# Side-chain swaps in a minibinder against shikimate kinase

The target was shikimate kinase from Johnsonella ignava.

Target sequence: MACGKSTVGKELALRLELPYIDTDELIVSKSGMSIPDIFVHEGEAVFREYEKNTVHYISCLPPHVISSGAGMLCTKENAVLLKNNAIIIYIYRDFPTIFNIISNDKNRPMAYGKDYNEIKKLYDFRAQKYIAHSNFMVENLNTVKTCTESIVLKLFNFYGNTD

Starting binder sequence: MDKEISVEEFFKILEEEFRKKGIDFEEVFGLDEEGKKFLKKLEKFYKRNKKKYGSIRAVYRSIVWARMFYALREMKKN

Backbone model:
Amino acid sequence: MACGKSTVGKELALRLELPYIDTDELIVSKSGMSIPDIFVHEGEAVFREYEKNTVHYISCLPPHVISSGAGMLCTKENAVLLKNNAIIIYIYRDFPTIFNIISNDKNRPMAYGKDYNEIKKLYDFRAQKYIAHSNFMVENLNTVKTCTESIVLKLFNFYGNTD
Amino acid sequence: MDKEISVEEFFKILEEEFRKKGIDFEEVFGLDEEGKKFLKKLEKFYKRNKKKYGSIRAVYRSIVWARMFYALREMKKN
Repeated sequence: MACGKSTVGKELALRLELPYIDTDELIVSKSGMSIPDIFVHEGEAVFREYEKNTVHYISCLPPHVISSGAGMLCTKENAVLLKNNAIIIYIYRDFPTIFNIISNDKNRPMAYGKDYNEIKKLYDFRAQKYIAHSNFMVENLNTVKTCTESIVLKLFNFYGNTD
Repeated sequence: MDKEISVEEFFKILEEEFRKKGIDFEEVFGLDEEGKKFLKKLEKFYKRNKKKYGSIRAVYRSIVWARMFYALREMKKN
């Protein structure tokens, strides 16, 4: 959710020389529809089925940097599969900043046209899931460069201890 | 399917991966204590991963970790 994960994810992929995937872009490509159009024409349940299929697909890939859609980690089945097959990084950004970014974005159907309190409830729900399921957190409060550098350092230490 | 790849073969593969990108392996890992310490850790990491996952997956995992080390070195050049 508007935390800068796509920009940071692309920079991370560049620095690690790994391929990059955005899961929402995969869903758009597979469905032939924008995310808002899937919600409008086929409903949330169909979108969640596309998400589930995408999680299965990316779980079989060699090392990639993957930017996930905001709701992907919030489904229990998806969270379990992702935790077993990936290092999950929560990129934190404060709610006021996120609210300012997303309140005017038509491409965010779960948030567009909703008031502050409705968006805050969604943010808090998702943040709870992100904290519960991530391996570590970094803050995206300054620059893409500093956020990416923080990720590389934490990932280097975490990755070296994985078995 | 699981090829046996010795520690020596692994380091040859690693050096080639860096050479393909125009990166001098010795300059990154061989000339100072930080690089030498990392290579020692990387050898242990490779052996542990080879035992658990087989040689091919251990090579991939070890190359990724080495690339993280390189990225950290690049961040220090300012």

All structures and effects reported here were computed from predicted interfaces, and none was measured.

## Step 1: R67->K

R67->K likely made the binder neither tighter nor looser than the starting design. In the binder's fourth helix, R67 had formed a hydrogen bond to the backbone of the target's loop residue E17. Lysine, also long and positively charged, lay against E17 without that bond, which suggested the bond was dispensable. The starting design remained the running best.

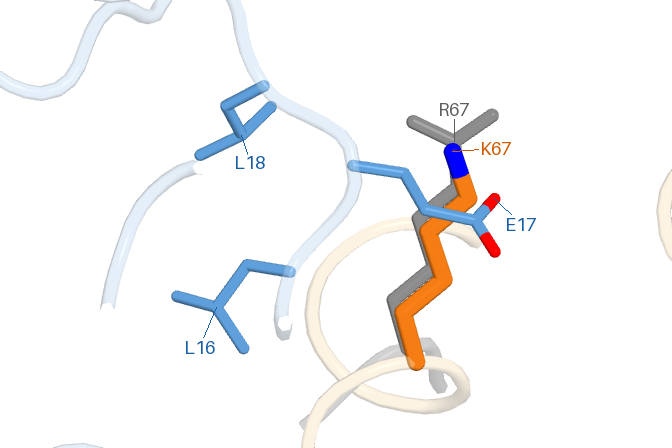
R67->K beside target residues L16, E17 and L18, with the old side chain in gray, the new one in orange and the target's residues in blue. In every panel, a dashed line is a polar contact in that particular model; the text counts only contacts that most of the models share.

## Step 2: R67->A

With R67->A, the binder was predicted to grip the target worse. Alanine lost the bond to the target's E17 and only grazed L16, while the binder's R61 lost a backbone hydrogen bond to the target's Y159. Since lysine had managed without the E17 bond, the likelier problem was a side chain too short to reach this surface. The swap was dropped.

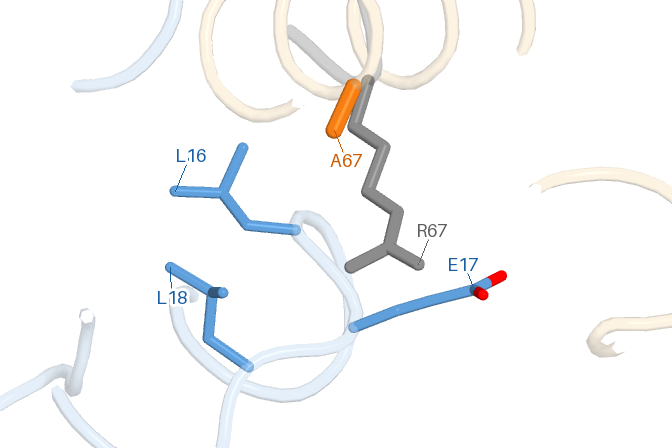
R67->A with target residues L16, E17 and L18.

## Step 3: M75->D

Carrying M75->D, the binder was expected to bind the target as before. M75, late in the fourth helix, had rested against the target's E149. Aspartate kept that contact and formed a salt bridge with the target's R15, but it also put a negative charge beside the acidic E149. Attraction and repulsion may have cancelled, and methionine stayed.

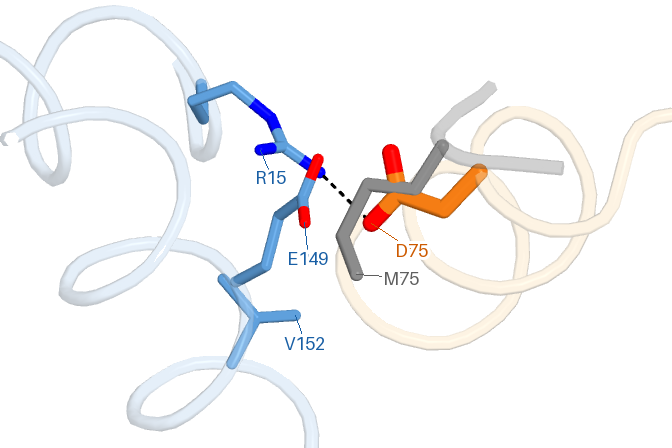
M75->D with target residues R15, E149 and V152.

## Step 4: R67->F

R67->F, placed in the running best, left predicted binding where it was. The ring lay against the target's E17 in place of arginine's hydrogen bond, and the binder's Y60 and R61 gained contacts with the target's P62 and Y159, respectively. Position 67 thus appeared to need some bulk but no charge. The swap was not kept.

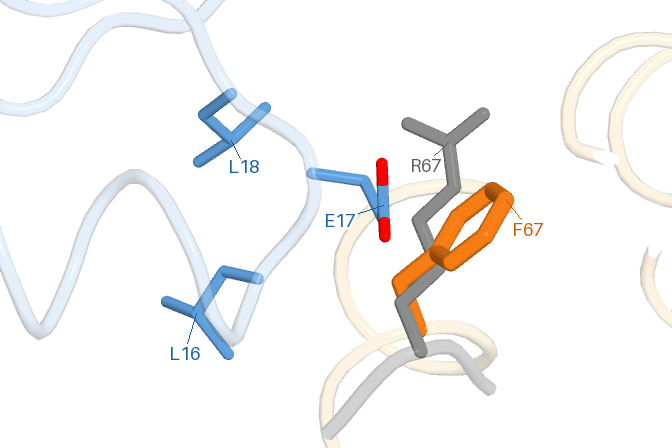
R67->F with target residues L16, E17 and L18.

## Step 5: M68->V

M68->V likely made the binder tighter than the running best. In the middle of the fourth helix, M68 had sat among the target's hydrophobic L16, L155, F156 and Y159. Valine gave up Y159, kept the others and picked up V152.

Elsewhere, the binder's R57 gained a hydrogen bond to the backbone of the target's N84, and its Y60 met P62. The binder's third helix lost contacts with G160 and D163 at the target's end. A compact, branched side chain may have let the fourth helix settle more snugly on this nonpolar patch. This design became the running best.

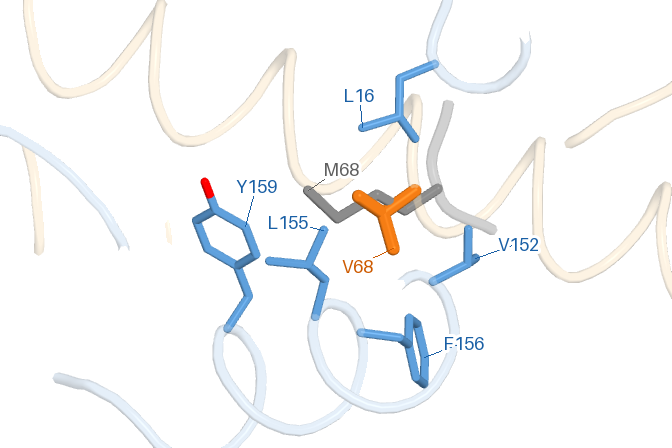
M68->V with target residues L16, V152, L155, F156 and Y159.

## Step 6: R57->H and L72->N

With R57->H and L72->N, both in the fourth helix, the binder was predicted to grip the target far worse. Histidine lost the bond to the target's N84 and found no lasting partner. L72 had covered the target's V152, L153 and F156, which asparagine only brushed. The binder's W65 also lost its hydrogen bond to the F156 backbone, and its V68 lost V152.

A short polar amide is a poor cover for a hydrophobic surface, but either swap could have caused the decline. Both were discarded.

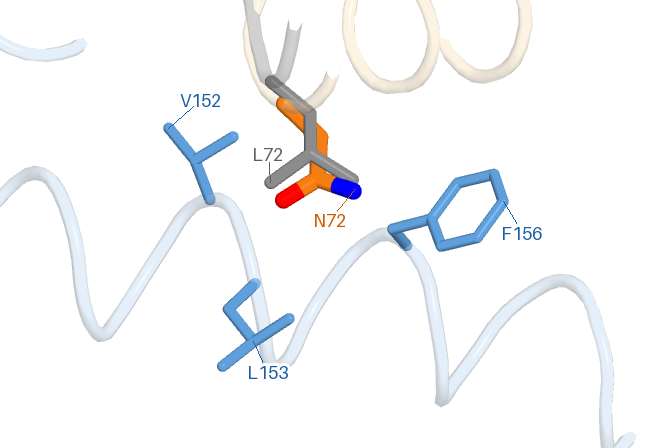
L72->N with target residues V152, L153 and F156.

## Step 7: F45->L and L72->H

Given F45->L and L72->H, the binder was expected to bind the target less readily. F45, in the third helix, had leaned on the target's Y159, whereas leucine only skimmed Y159 and T162. Histidine at 72 held the target's F156 but let go of V152 and L153.

F156 also lost its contact with the binder's F38 and its bond from W65, while the binder's R57 shifted from the target's N84 to N85. Both swaps thinned the nonpolar contact, and neither was kept.

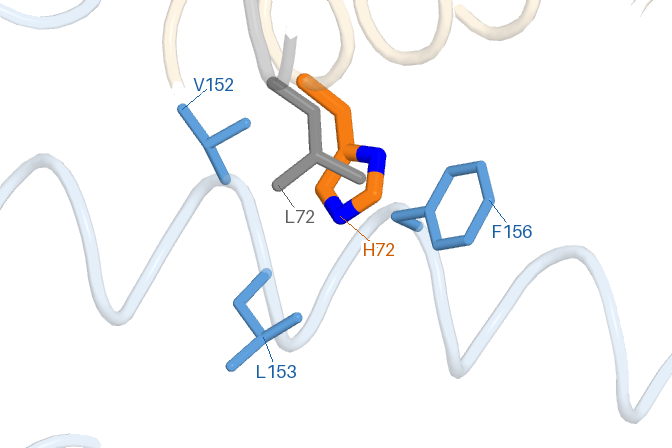
L72->H with target residues V152, L153 and F156.

## Step 8: F45->L

F45->L alone, placed in the running best, shifted predicted binding unfavorably. Leucine again made only glancing contact with the target's Y159 and T162, and the binder's R57 again moved from N84 to N85. Hydrophobicity alone seemed insufficient here, perhaps because meeting Y159 took the reach and flat face of a ring.

This swap could have accounted for the previous decline, leaving the effect of histidine at 72 unresolved. F45 was retained.

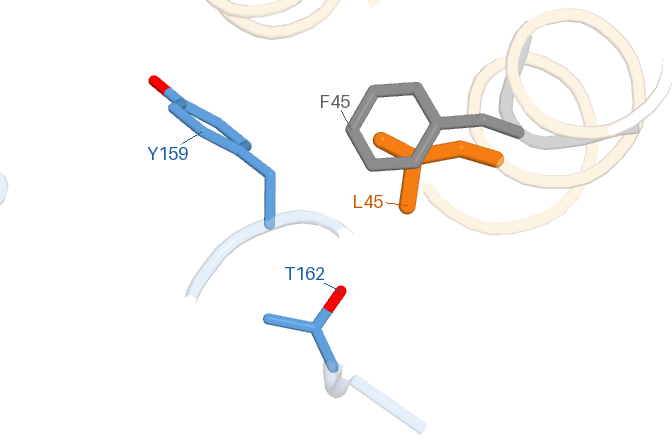
F45->L with target residues Y159 and T162.

## Step 9: F45->V and Y60->F

F45->V with Y60->F likely made the binder looser than the running best. Valine hardly reached the target's Y159. In the fourth helix, phenylalanine lay against the target's P62 and P63 just as Y60 had, and the binder's K41 gained a contact with the target's G160.

The lost ring at 45 was the more plausible cause, given the leucine result, although Y60->F was not tested alone. The pair was set aside.

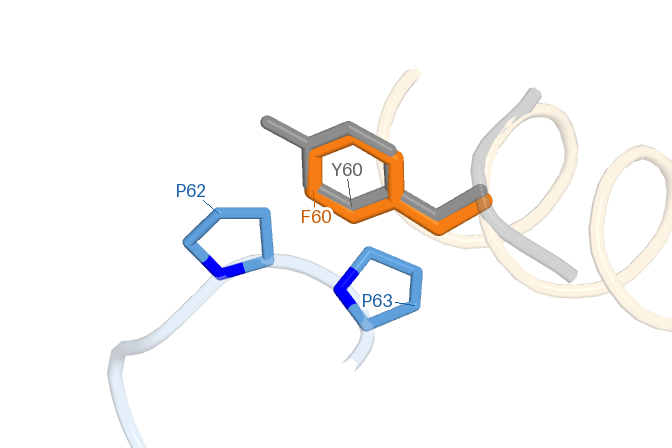
Y60->F with target residues P62 and P63.

## Step 10: V64->W and F69->I

With V64->W and F69->I, the binder was predicted to grip the target far worse. In the fourth helix, V64 had fitted against the target's P63 and Y159, and F69 against F156. The altered binder could not be placed reliably on the target, so its new contacts were unknown.

Tryptophan may have crowded a space suited to valine, or isoleucine may have removed useful aromatic contact. Neither swap was kept.

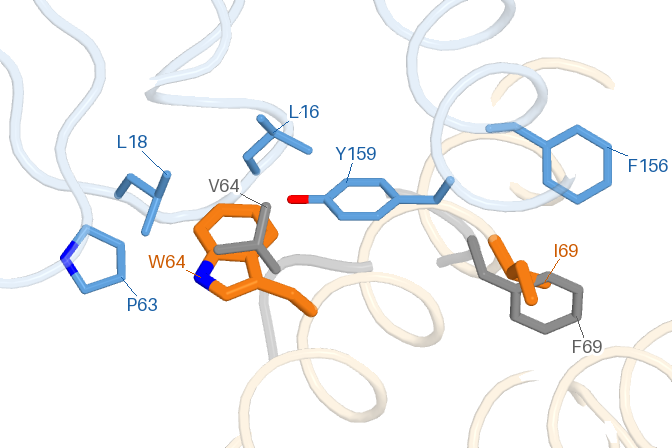
V64->W and F69->I with target residues L16, L18, P63, F156 and Y159.

## Step 11: M75->E

Bearing M75->E, the binder was expected to bind the target as before. M75 by now touched the target's V152 as well as E149. Glutamate lost V152 and, like aspartate, formed a salt bridge with the target's R15 while sitting near the like charge of E149. The longer acid apparently faced the same trade-off, and methionine again stayed.

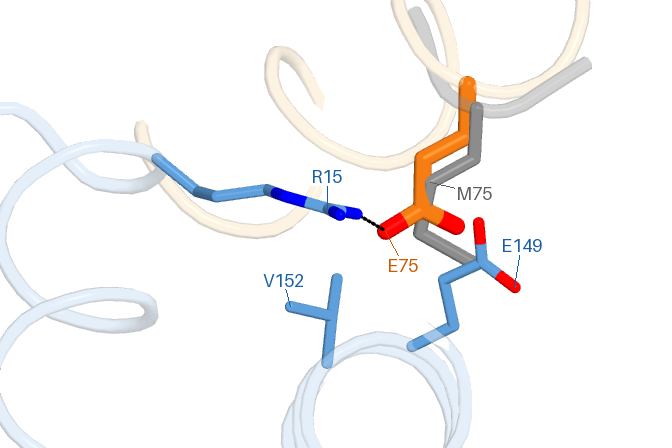
M75->E with target residues R15, E149 and V152.

## Step 12: W65->Y and L72->K

W65->Y and L72->K, placed together in the running best, shifted predicted binding favorably. In the fourth helix, tyrosine kept tryptophan's contacts with the target's F156 and Y159, but lost G160 and the hydrogen bond to the F156 backbone. Lysine held the target's L153 and F156 while releasing V152, and the binder's M75 gained L153.

Unlike asparagine or histidine, lysine has a long hydrocarbon stem that can cover nonpolar residues while its charged tip stays in water. That may explain why it was tolerated, but the contacts did not clearly explain the gain, and neither swap could be credited alone. Both entered the running best.

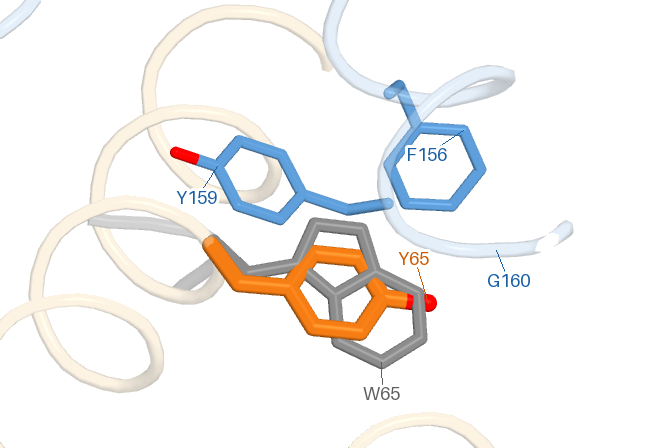
W65->Y with target residues F156, Y159 and G160.

## Step 13: F45->L

F45->L likely made the binder looser than the new running best. Once more, leucine traded the ring's contact with the target's Y159 for a faint touch on Y159 and T162. The binder's K41 gained a hydrogen bond to the backbone of the target's G160, but this apparently did not compensate. F45 stayed.

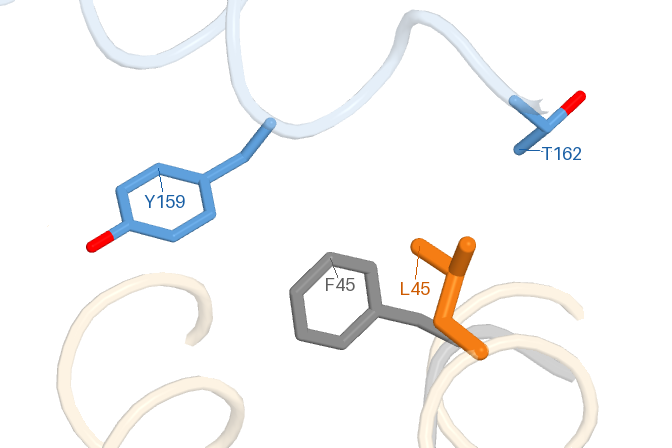
F45->L with target residues Y159 and T162.

## Step 14: R67->L

With R67->L, the binder was predicted to grip the target better. By this stage R67 no longer bonded to the target's E17 and instead lay against L16 and L18. Leucine kept the L18 contact, and K21, in the binder's first helix, gained a hydrogen bond to the E17 backbone.

Leucine may have supplied the bulk that alanine lacked, without holding a charge against a nonpolar neighbor. Lysine and phenylalanine had been tried in the starting design, so they were not directly comparable. The swap was carried into the running best.

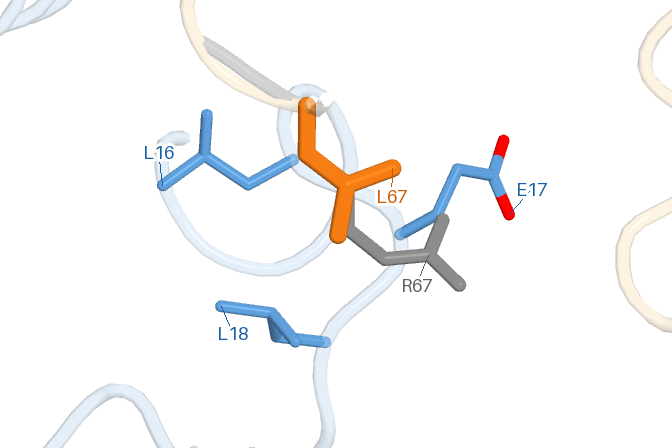
R67->L with target residues L16, E17 and L18.

## Step 15: R61->Y

Carrying R61->Y, the binder was expected to bind the target less readily. R61, in the fourth helix, now only grazed the target's Y159 and T162, and tyrosine grazed Y159 alone. So small a change in contacts did not explain the decline. Arginine was retained.

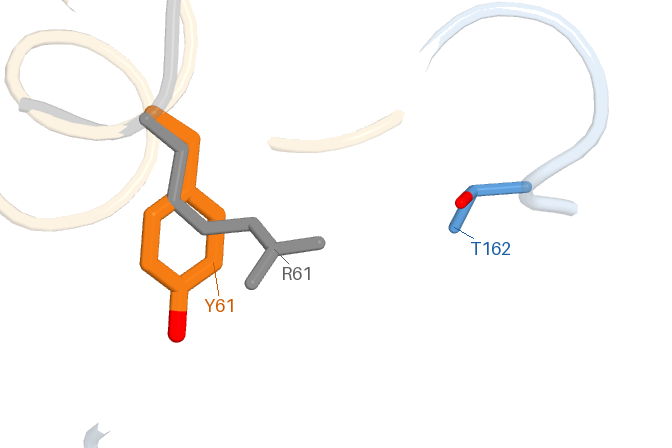
R61->Y with target residue T162.

## The final design

The best design overall came from step 14 and combined M68->V, W65->Y, L72->K and R67->L. It was predicted to bind far better than the starting design, with a confidently modelled interface.

Final binder sequence: MDKEISVEEFFKILEEEFRKKGIDFEEVFGLDEEGKKFLKKLEKFYKRNKKKYGSIRAVYRSIVYALVFYAKREMKKN

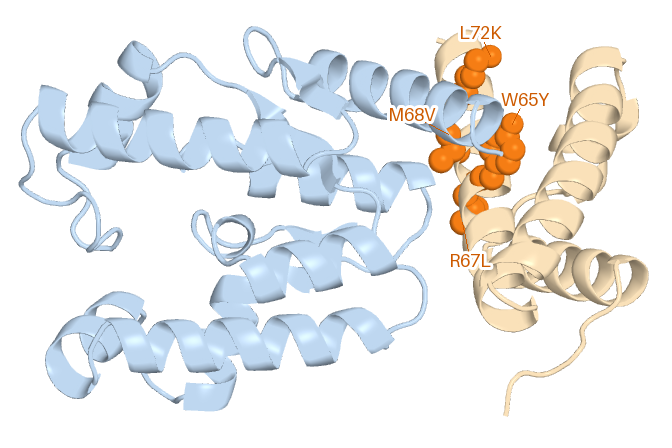
The whole final complex, with the target in pale blue, the binder in pale orange and the side chains that differ from the start as orange spheres.

## What this target wants from a binder

The predictions favored a helix laid along the target's hydrophobic L16, V152, L153, L155, F156 and Y159. On the binder, they favored a compact valine at 68, leucine at 67 against the target's L18, and phenylalanine at 45 against Y159. Tyrosine at 65 and long-stemmed lysine at 72 were favored as a pair.

The binder's F38 and F69 also met the target's F156, while its Y60 and V64 covered the P62 and P63 loop. Binder residues K21 and R57 added hydrogen bonds to the target's backbone at E17 and N84. The separate worth of these contacts was not established.

The predictions disfavored leucine at binder position 45, alanine at 67 and tyrosine at 61. Valine at 45, asparagine or histidine at 72, histidine at 57, tryptophan at 64 and isoleucine at 69 were suspect, though each appeared only in a pair. An acid at 75 brought no predicted gain, probably because reaching the target's R15 also meant approaching its E149.